# Mutating a nanobody against a GIY-YIG domain protein

Target sequence: MTFYIYILLCADETYYTGLTSDLTRRLREHTSGKDHRAFTYSRRPVKLVWFEEIGDKETARLREKQVKNMRREKKEALAQNGKDSLEDALKSLDKGQRFKESRGNSG

Starting nanobody: QVQLVESGGGLVQPGGSLRLSCAASGFTFSIFAMGWFRQDPGKEREFVAALDSNGRSTAYADSVKGRFTISRDNAKNTLYLQMNNPKPEDTAVYYCARGRGNAFYIPRELFNYWGQGTQVTVSS

A model of the two together, with the target as the first chain:
Amino acid sequence: MTFYIYILLCADETYYTGLTSDLTRRLREHTSGKDHRAFTYSRRPVKLVWFEEIGDKETARLREKQVKNMRREKKEALAQNGKDSLEDALKSLDKGQRFKESRGNSG
Amino acid sequence: QVQLVESGGGLVQPGGSLRLSCAASGFTFSIFAMGWFRQDPGKEREFVAALDSNGRSTAYADSVKGRFTISRDNAKNTLYLQMNNPKPEDTAVYYCARGRGNAFYIPRELFNYWGQGTQVTVSS
Repeated sequence: MTFYIYILLCADETYYTGLTSDLTRRLREHTSGKDHRAFTYSRRPVKLVWFEEIGDKETARLREKQVKNMRREKKEALAQNGKDSLEDALKSLDKGQRFKESRGNSG
Repeated sequence: QVQLVESGGGLVQPGGSLRLSCAASGFTFSIFAMGWFRQDPGKEREFVAALDSNGRSTAYADSVKGRFTISRDNAKNTLYLQMNNPKPEDTAVYYCARGRGNAFYIPRELFNYWGQGTQVTVSS
């Protein structure tokens, strides 16, 4: 099972760190405002600036904690090449390439 | 499943040129960082070059700067290494590698899928 740790850059310039098994669905939830309790809800629009694929849930939980606790300067260094719009990232994920949860479980 | 298939290796003379290709399948190529590594028998894999998912940021080992160029064609799901002015010390098996995310960082632990390799031999 594949997991993703990701960083969004919010409209107020804060960084949000998340963990999901379905990156495409979770990015759409952040964008659409479906999750009214999300940290990002009042901070939309958001940009996907970084992600990391991890194949193990326990490792992913530990990695999420590490990334979430990083100083801002470190998060900015991670994100330097990932400032494409969230719309472009979603288009790339939706092209029917390998995200098994997206193919079978995105919904 | 993730597959990375290198091609283009072979024998080249010093001062010549060679272009390696890596055909990628089984994942969304355009959102992952990619890299080239090389290895002599009995030694650790050595970083050669890497670039981010959109090809805007690159890094090279000092030993290949100015001679090798990494590039990608996201529409063709292909990674390239242009090897100009190769030297005998560039002789190695060259491996294509996929990063864990959209950006690259050295060391090698940040690349989680590898091809089978292609042999490059620079005659002396």

The target is a GIY-YIG domain-containing protein from unclassified Chloroflexota, possibly a single domain of it. The site combines a strand, running from Trp50 to Glu53, with a helix-and-loop stretch from Leu78 to Leu93. The starting nanobody meets target Phe51, Ser92 and Leu93 with CDR1, Asn81 and Asp84 with CDR2, and the strand and Leu78 with CDR3.

All structures and binding outcomes here come from prediction, not from laboratory measurement. Residues are numbered sequentially along each chain rather than by an antibody scheme. Each variant is made from, and compared with, the best design so far.

## G101A

Mutating CDR3 Gly101 to alanine gives a poorer predicted binder. The glycine only grazes target Phe51 and Glu52, yet with a methyl group added the model cannot place the nanobody reliably. The loop may need glycine's small size or backbone freedom here, and Gly101 stays.

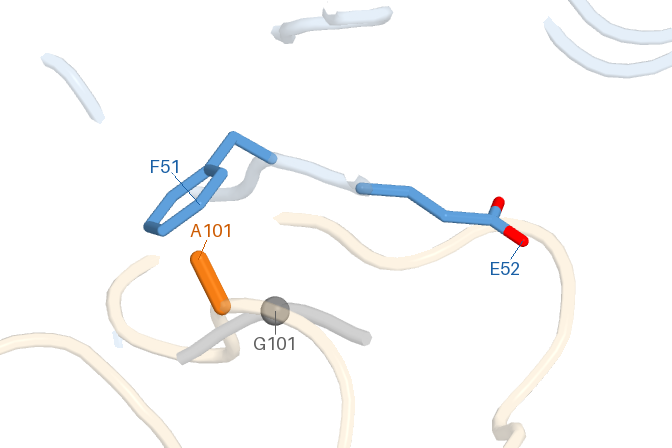
G101A laid onto the earlier pose near target Phe51 and Glu52, with the old side chain gray, the new one orange and target residues blue. These views use one predicted model apiece and draw its polar contacts as dashes; the discussion ignores those that don't recur across predictions.

## N54L/G101L

Leucines at CDR2 position 54 and CDR3 position 101 together underperform in silico and are discarded. Binder Asn54 lies lightly against target Asn81 and Asp84, polar neighbors with little to offer a leucine. The variant has no dependable pose. This echoes G101A, although the two mutations cannot be separated.

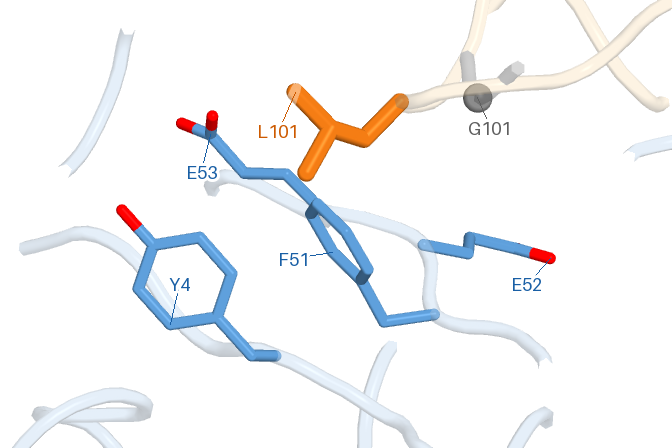
G101L beside target Tyr4, Phe51, Glu52 and Glu53.

## L110N

The CDR3 mutation L110N ranks better and becomes the best design so far. Neither leucine nor asparagine touches the target consistently, but binder Ala103 now rests against target Asn81. Any benefit is presumably indirect, perhaps through the shape of the loop.

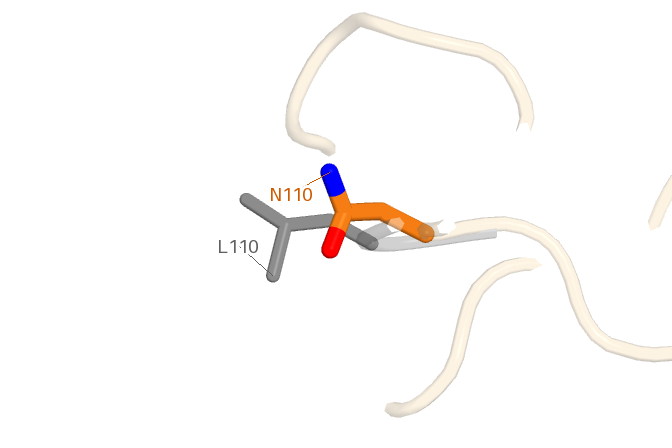
L110N, with no target residue near enough to draw.

## G101D/A103F

Combining G101D and A103F in CDR3 is strongly disfavored by the calculation. The pair puts a carboxylate near target Glu52 and a large ring where alanine meets target Asn81, and no clear binding mode emerges. Charge repulsion, crowding or simply the loss of glycine could be responsible. Neither mutation is kept.

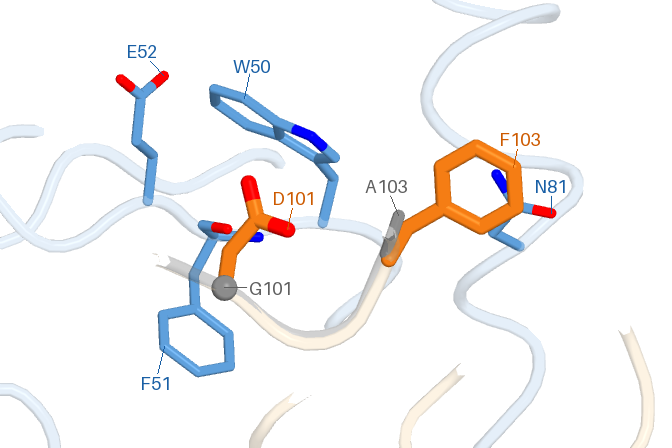
G101D/A103F laid onto the earlier pose, with target Trp50, Phe51, Glu52 and Asn81.

## G101P

With proline at binder position 101, the nanobody is much less likely to bind, by the model. The glancing contact with target Phe51 and Glu52 gives way to an uncertain placement. Proline restricts the backbone where glycine frees it, which fits the inference that this loop needs Gly101, and the glycine is retained.

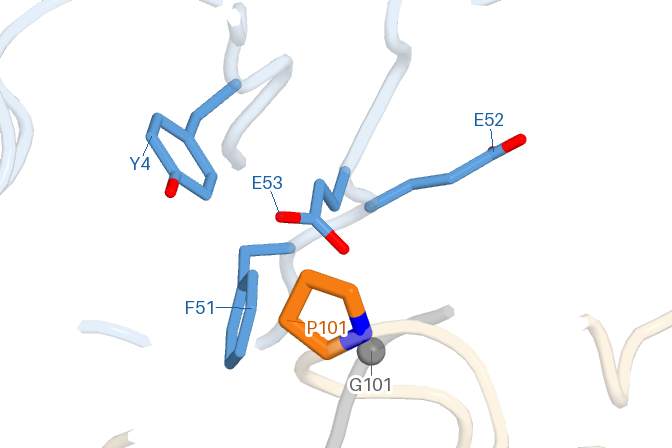
G101P beside target Tyr4, Phe51, Glu52 and Glu53.

## R98L

R98L, at the base of CDR3, ranks worse and is dropped. Binder Arg98 forms a salt bridge with target Glu53, whereas leucine finds no lasting partner. The backbone hydrogen bond from binder Arg100 to Glu53 also disappears, as does the contact of binder Tyr105 with target Leu78. CDR2 gains hydrogen bonds to target Asp84 and Ser85, but these apparently cannot make up for a loosened CDR3.

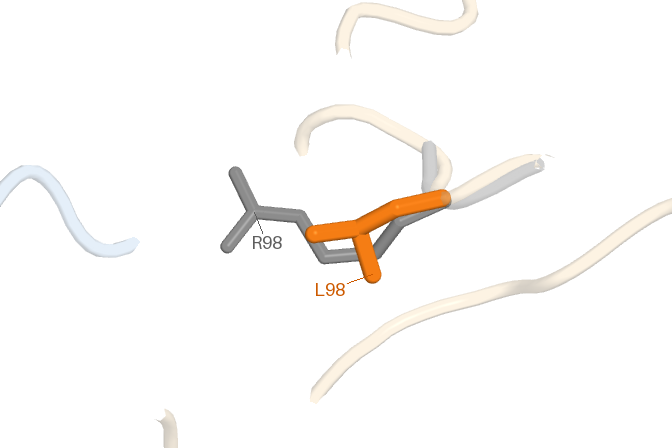
R98L, with the old binder laid onto the new pose and no target residue in range.

## S57Y

Tyrosine in place of CDR2 Ser57 leaves the ranking about level. The serine only skims target Asn81, while the ring reaches target Gln80 and Arg103. The pose shifts, however, and the binder gives up contacts with target Asn81, Ser92 and Leu93. Gains and losses seem to cancel, and serine stays.

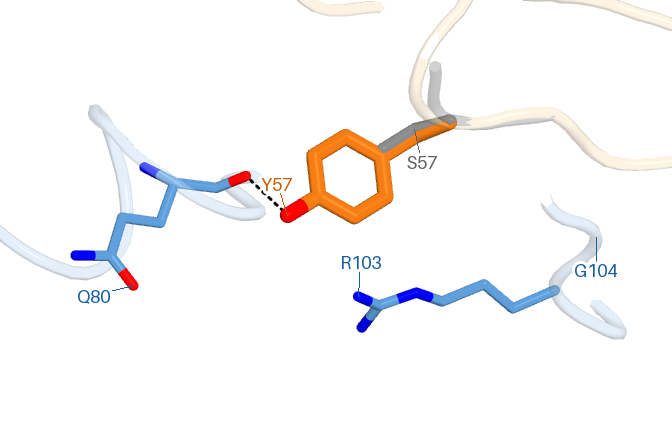
S57Y with target Gln80, Arg103 and Gly104, the old binder laid onto the new pose.

## R100G

The CDR3 mutation R100G yields a better predicted binder and is carried forward. Arginine's contact with target Glu52 goes, but the main-chain hydrogen bond to target Glu53 needs no side chain and survives. Binder Ile31 now also touches target Ser92, Asn54 bonds to the backbone of target Asp84, and Asn102 reaches target Ala89. Removing the side chain may let the nanobody settle more closely.

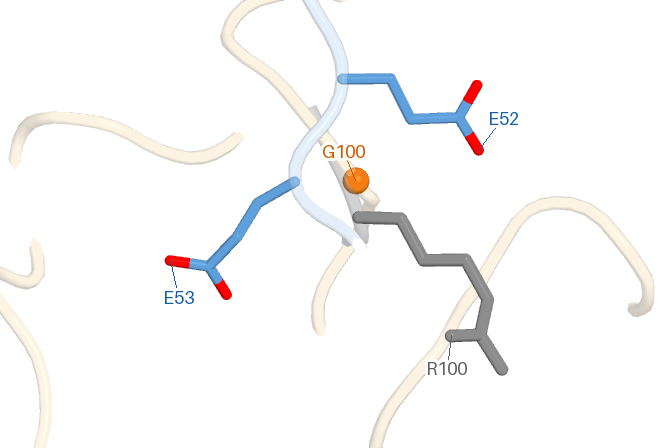
R100G beside target Glu52 and Glu53.

## F104H/Y105F

Together, F104H and Y105F in CDR3 rank far worse and are not adopted. Beforehand, the backbone of binder Phe104 hydrogen-bonds to target Asn81, and Tyr105 lies against target Leu78 and Asn81. Afterwards the model finds no trustworthy arrangement. Both rings stay aromatic, but one becomes more polar and the other loses its hydroxyl, and either change could matter.

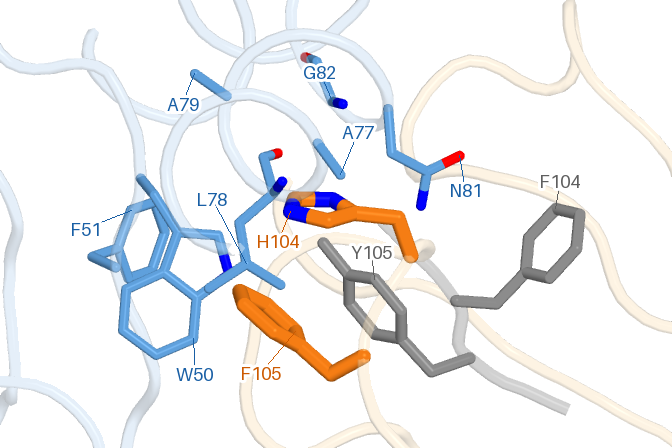
F104H/Y105F laid onto the earlier pose, with target residues including Trp50, Leu78 and Asn81.

## I31L

Exchanging CDR1 Ile31 for its isomer leucine produces a much poorer predicted binder. Isoleucine fits against target Phe51, Ser92 and Leu93. Leucine keeps Ser92 but trades the other two for target Ala89 and Phe99, and the recent gains at binder Asn54 and Asn102 vanish. This hydrophobic patch appears sensitive to where the side chain branches, and isoleucine remains.

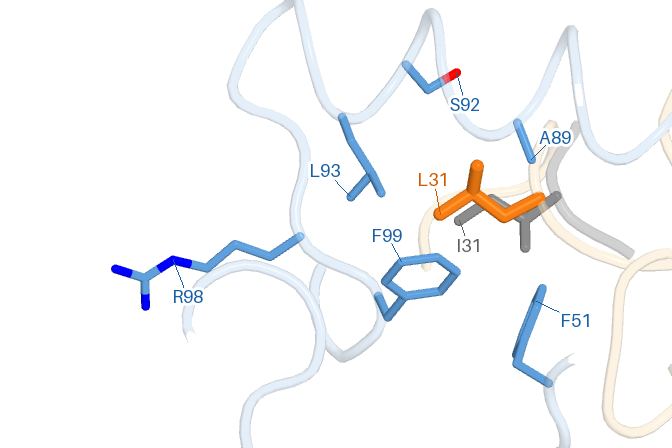
I31L among target Phe51, Ala89, Ser92, Leu93, Arg98 and Phe99.

## F104P

F104P in CDR3 performs about as well in silico as the best design so far, which stays in place. Proline preserves the backbone hydrogen bond to target Asn81. The phenyl ring thus seems dispensable, at least when a proline replaces it.

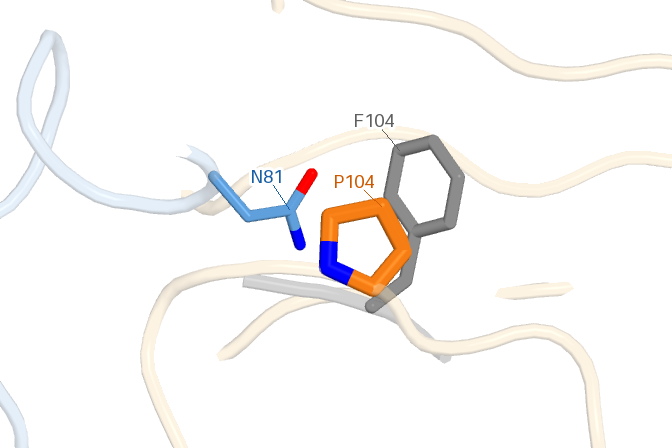
F104P beside target Asn81.

## I31V

Valine at CDR1 position 31 is favored by the calculation and joins the design. Like isoleucine it branches at the beta carbon, and it keeps the contacts with target Phe51, Ser92 and Leu93. Binder Thr28 gains a contact with Ser92 and Tyr105 a hydrogen bond to the backbone of target Leu78, although Asn102 loses its backbone bond to target Ser85. The same branching with less bulk plausibly fits the patch better.

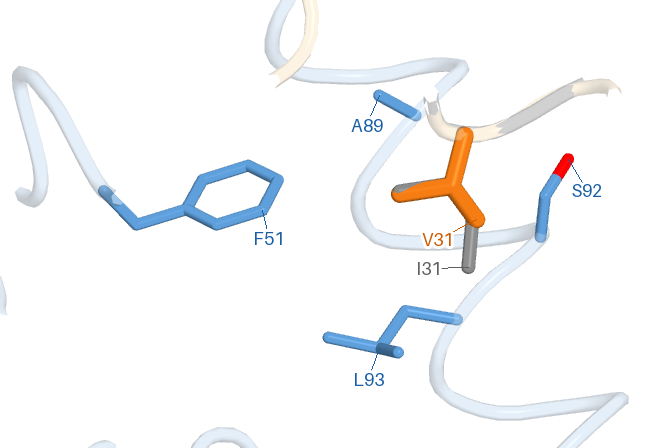
I31V among target Phe51, Ala89, Ser92 and Leu93.

## F104S/Y105T

The CDR3 pair F104S/Y105T underperforms by a wide margin in silico and is set aside. Small polar residues replace the aromatics that engage target Leu78 and Asn81, and the pose becomes indeterminate. Since F104P is tolerated, losing the tyrosine is a suspect, but serine may also fail to shape the loop as proline does.

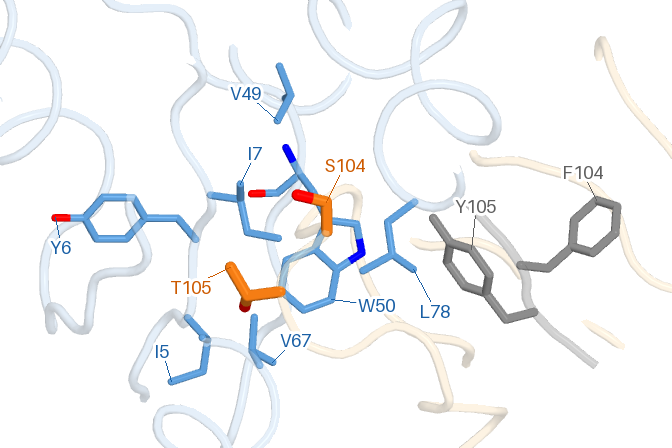
F104S/Y105T laid onto the earlier pose, with target residues including Val49, Trp50 and Leu78.

## A103H/P107E

With A103H and P107E in CDR3, the nanobody is more likely to bind, by the model, and both are carried forward. Alanine simply touches target Asn81, whereas histidine also hydrogen-bonds to its backbone and reaches target Gly82. Position 107 stays clear of the target before and after. Binder Asp52 and Asn102 gain bonds to target Ser85, while Phe104 and Tyr105 lose their hydrogen bonds and Tyr105 leaves Asn81. Histidine offers the more visible explanation, but neither mutation is tested alone.

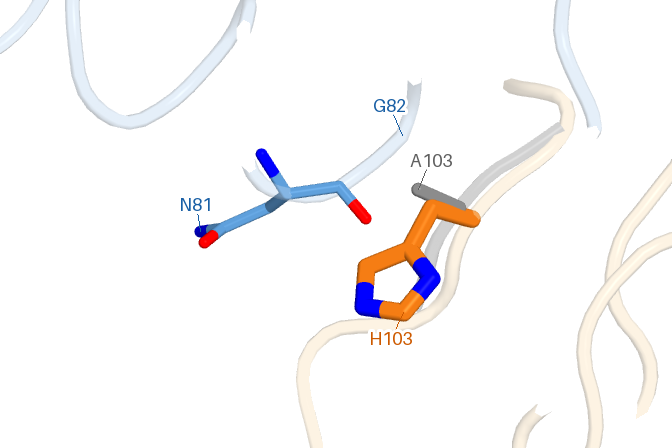
A103H beside target Asn81 and Gly82.

## Y105D

The calculation is essentially indifferent to Y105D in CDR3, so tyrosine stays. Aspartate exchanges the hydrophobic contact with target Leu78 for a salt bridge to target Lys74. Binder Asp52 loses its bond to target Ser85, and Asn102 its contact with target Phe51. In this background, then, position 105 need not be aromatic, perhaps because the charge pair compensates.

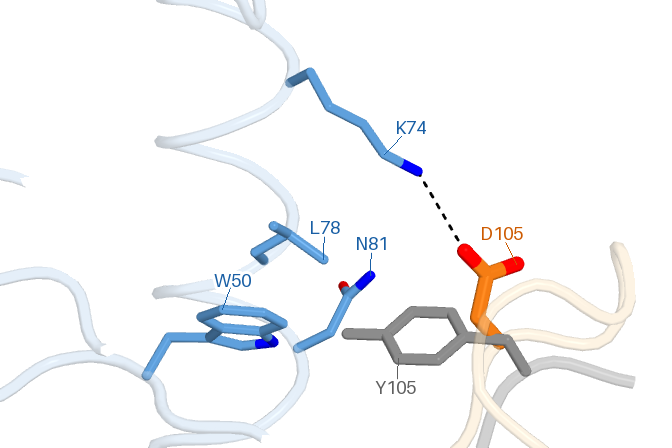
Y105D with target Trp50, Lys74, Leu78 and Asn81.

## F32M

Methionine in place of CDR1 Phe32 ranks worse and is not kept. Both side chains lie against target Glu53, and the visible loss is elsewhere, in the bond from binder Asp52 to target Ser85. The contacts explain little, though a rigid ring may brace the loops better than a flexible chain.

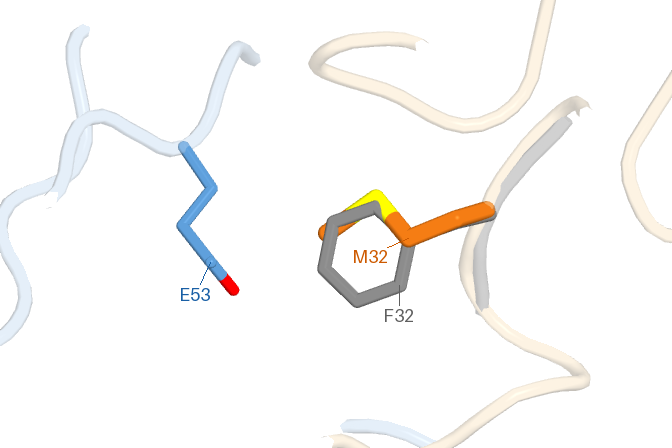
F32M beside target Glu53.

## V31Y

V31Y in CDR1 makes binding far less likely, by the model, and valine is retained. Tyrosine touches target Ala89 and Leu93 but abandons Phe51 and Ser92. Binder Thr28 and Ser30 also let go of Ser92, and Asn102 of Ala89, with only a new contact between binder Asn54 and target Asp88 in return. The ring is probably too large for a patch that suits compact, beta-branched residues.

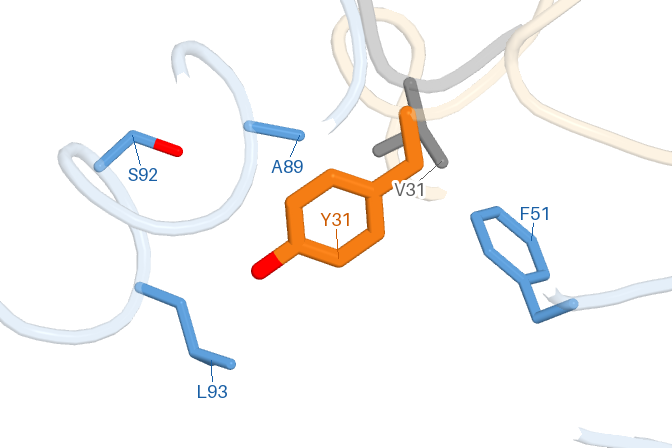
V31Y among target Phe51, Ala89, Ser92 and Leu93.

## N102M

The calculation heavily disfavors N102M in CDR3, and it is discarded. Binder Asn102 nestles among target Phe51, Leu86 and Ala89 while hydrogen-bonding to Ser85 and the backbone of Gly82. With methionine, the complex has no well-defined pose. Despite the hydrophobic neighbors, this spot seems to need a short side chain that can form hydrogen bonds.

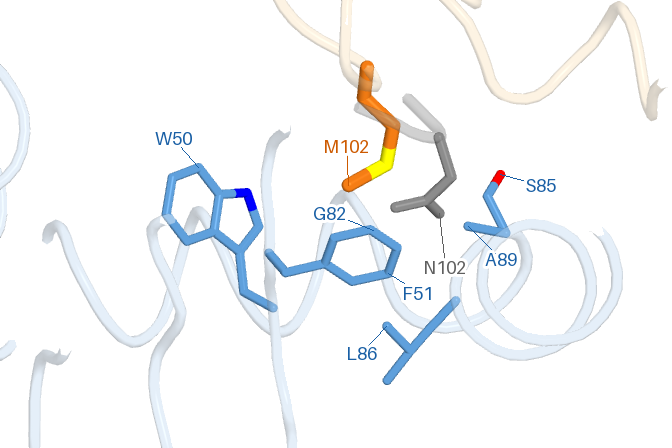
N102M among target Trp50, Phe51, Gly82, Ser85, Leu86 and Ala89.

## G100F

Phenylalanine at CDR3 position 100 is a far poorer predicted binder than glycine and is not adopted. The main-chain bond to target Glu53 is lost and the nanobody takes a different pose, with the ring against target Thr59, Arg63 and Gln66. Flexible arginine allows that bond, so rigid bulk is the likely difficulty.

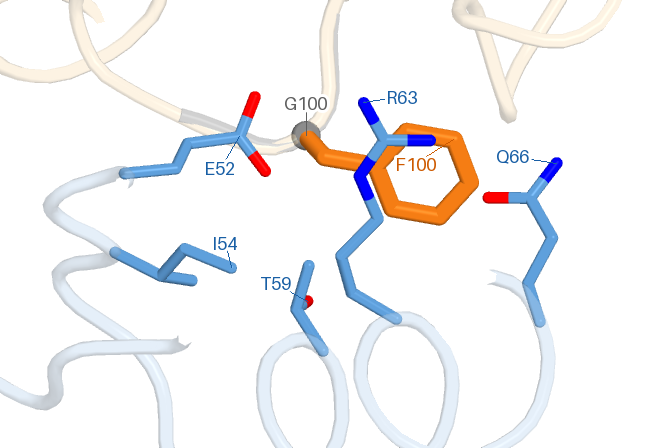
G100F with target Glu52, Ile54, Thr59, Arg63 and Gln66, the old binder laid onto the new pose.

## What the target wants from a binder

The best design overall carries I31V/R100G/A103H/P107E/L110N. It ranks far better than the start and has a confidently predicted interface.

Final nanobody: QVQLVESGGGLVQPGGSLRLSCAASGFTFSVFAMGWFRQDPGKEREFVAALDSNGRSTAYADSVKGRFTISRDNAKNTLYLQMNNPKPEDTAVYYCARGGGNHFYIERENFNYWGQGTQVTVSS

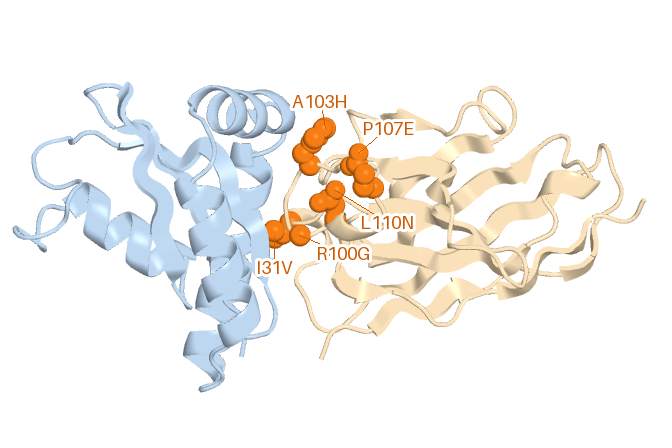
The final complex, with the target pale blue, the binder pale orange and side chains that differ from the start as orange spheres.

Along the target strand, the predictions favor binder Arg98 paired with Glu53, and glycines at positions 100 and 101, the first bonding to Glu53 through its backbone. Binder Asn102 links the strand to target Gly82, Ser85, Leu86 and Ala89. In CDR1 they favor a small beta-branched residue, preferably valine, at position 31 against target Phe51, Ser92 and Leu93, and phenylalanine over methionine at 32.

Polar contacts complete the modelled interface: binder Ser30 with target Ser92, CDR2 Asp52, Asn54 and Arg56 with target Asp84, Ser85 and Asp88, and binder His103 with target Asn81. His103 is supported only together with Glu107, which, like Asn110, makes no regular contact with the target.

The predictions tolerate tyrosine at binder position 57, proline at 104 or aspartate at 105, but neither double mutation at 104 and 105. They argue against replacing Gly101, removing the charge at 98, and placing phenylalanine at 100, leucine or tyrosine at 31, or methionine at 102. Overall, they favor compact side chains and preserved hydrogen bonds at the center of this site over added hydrophobic bulk.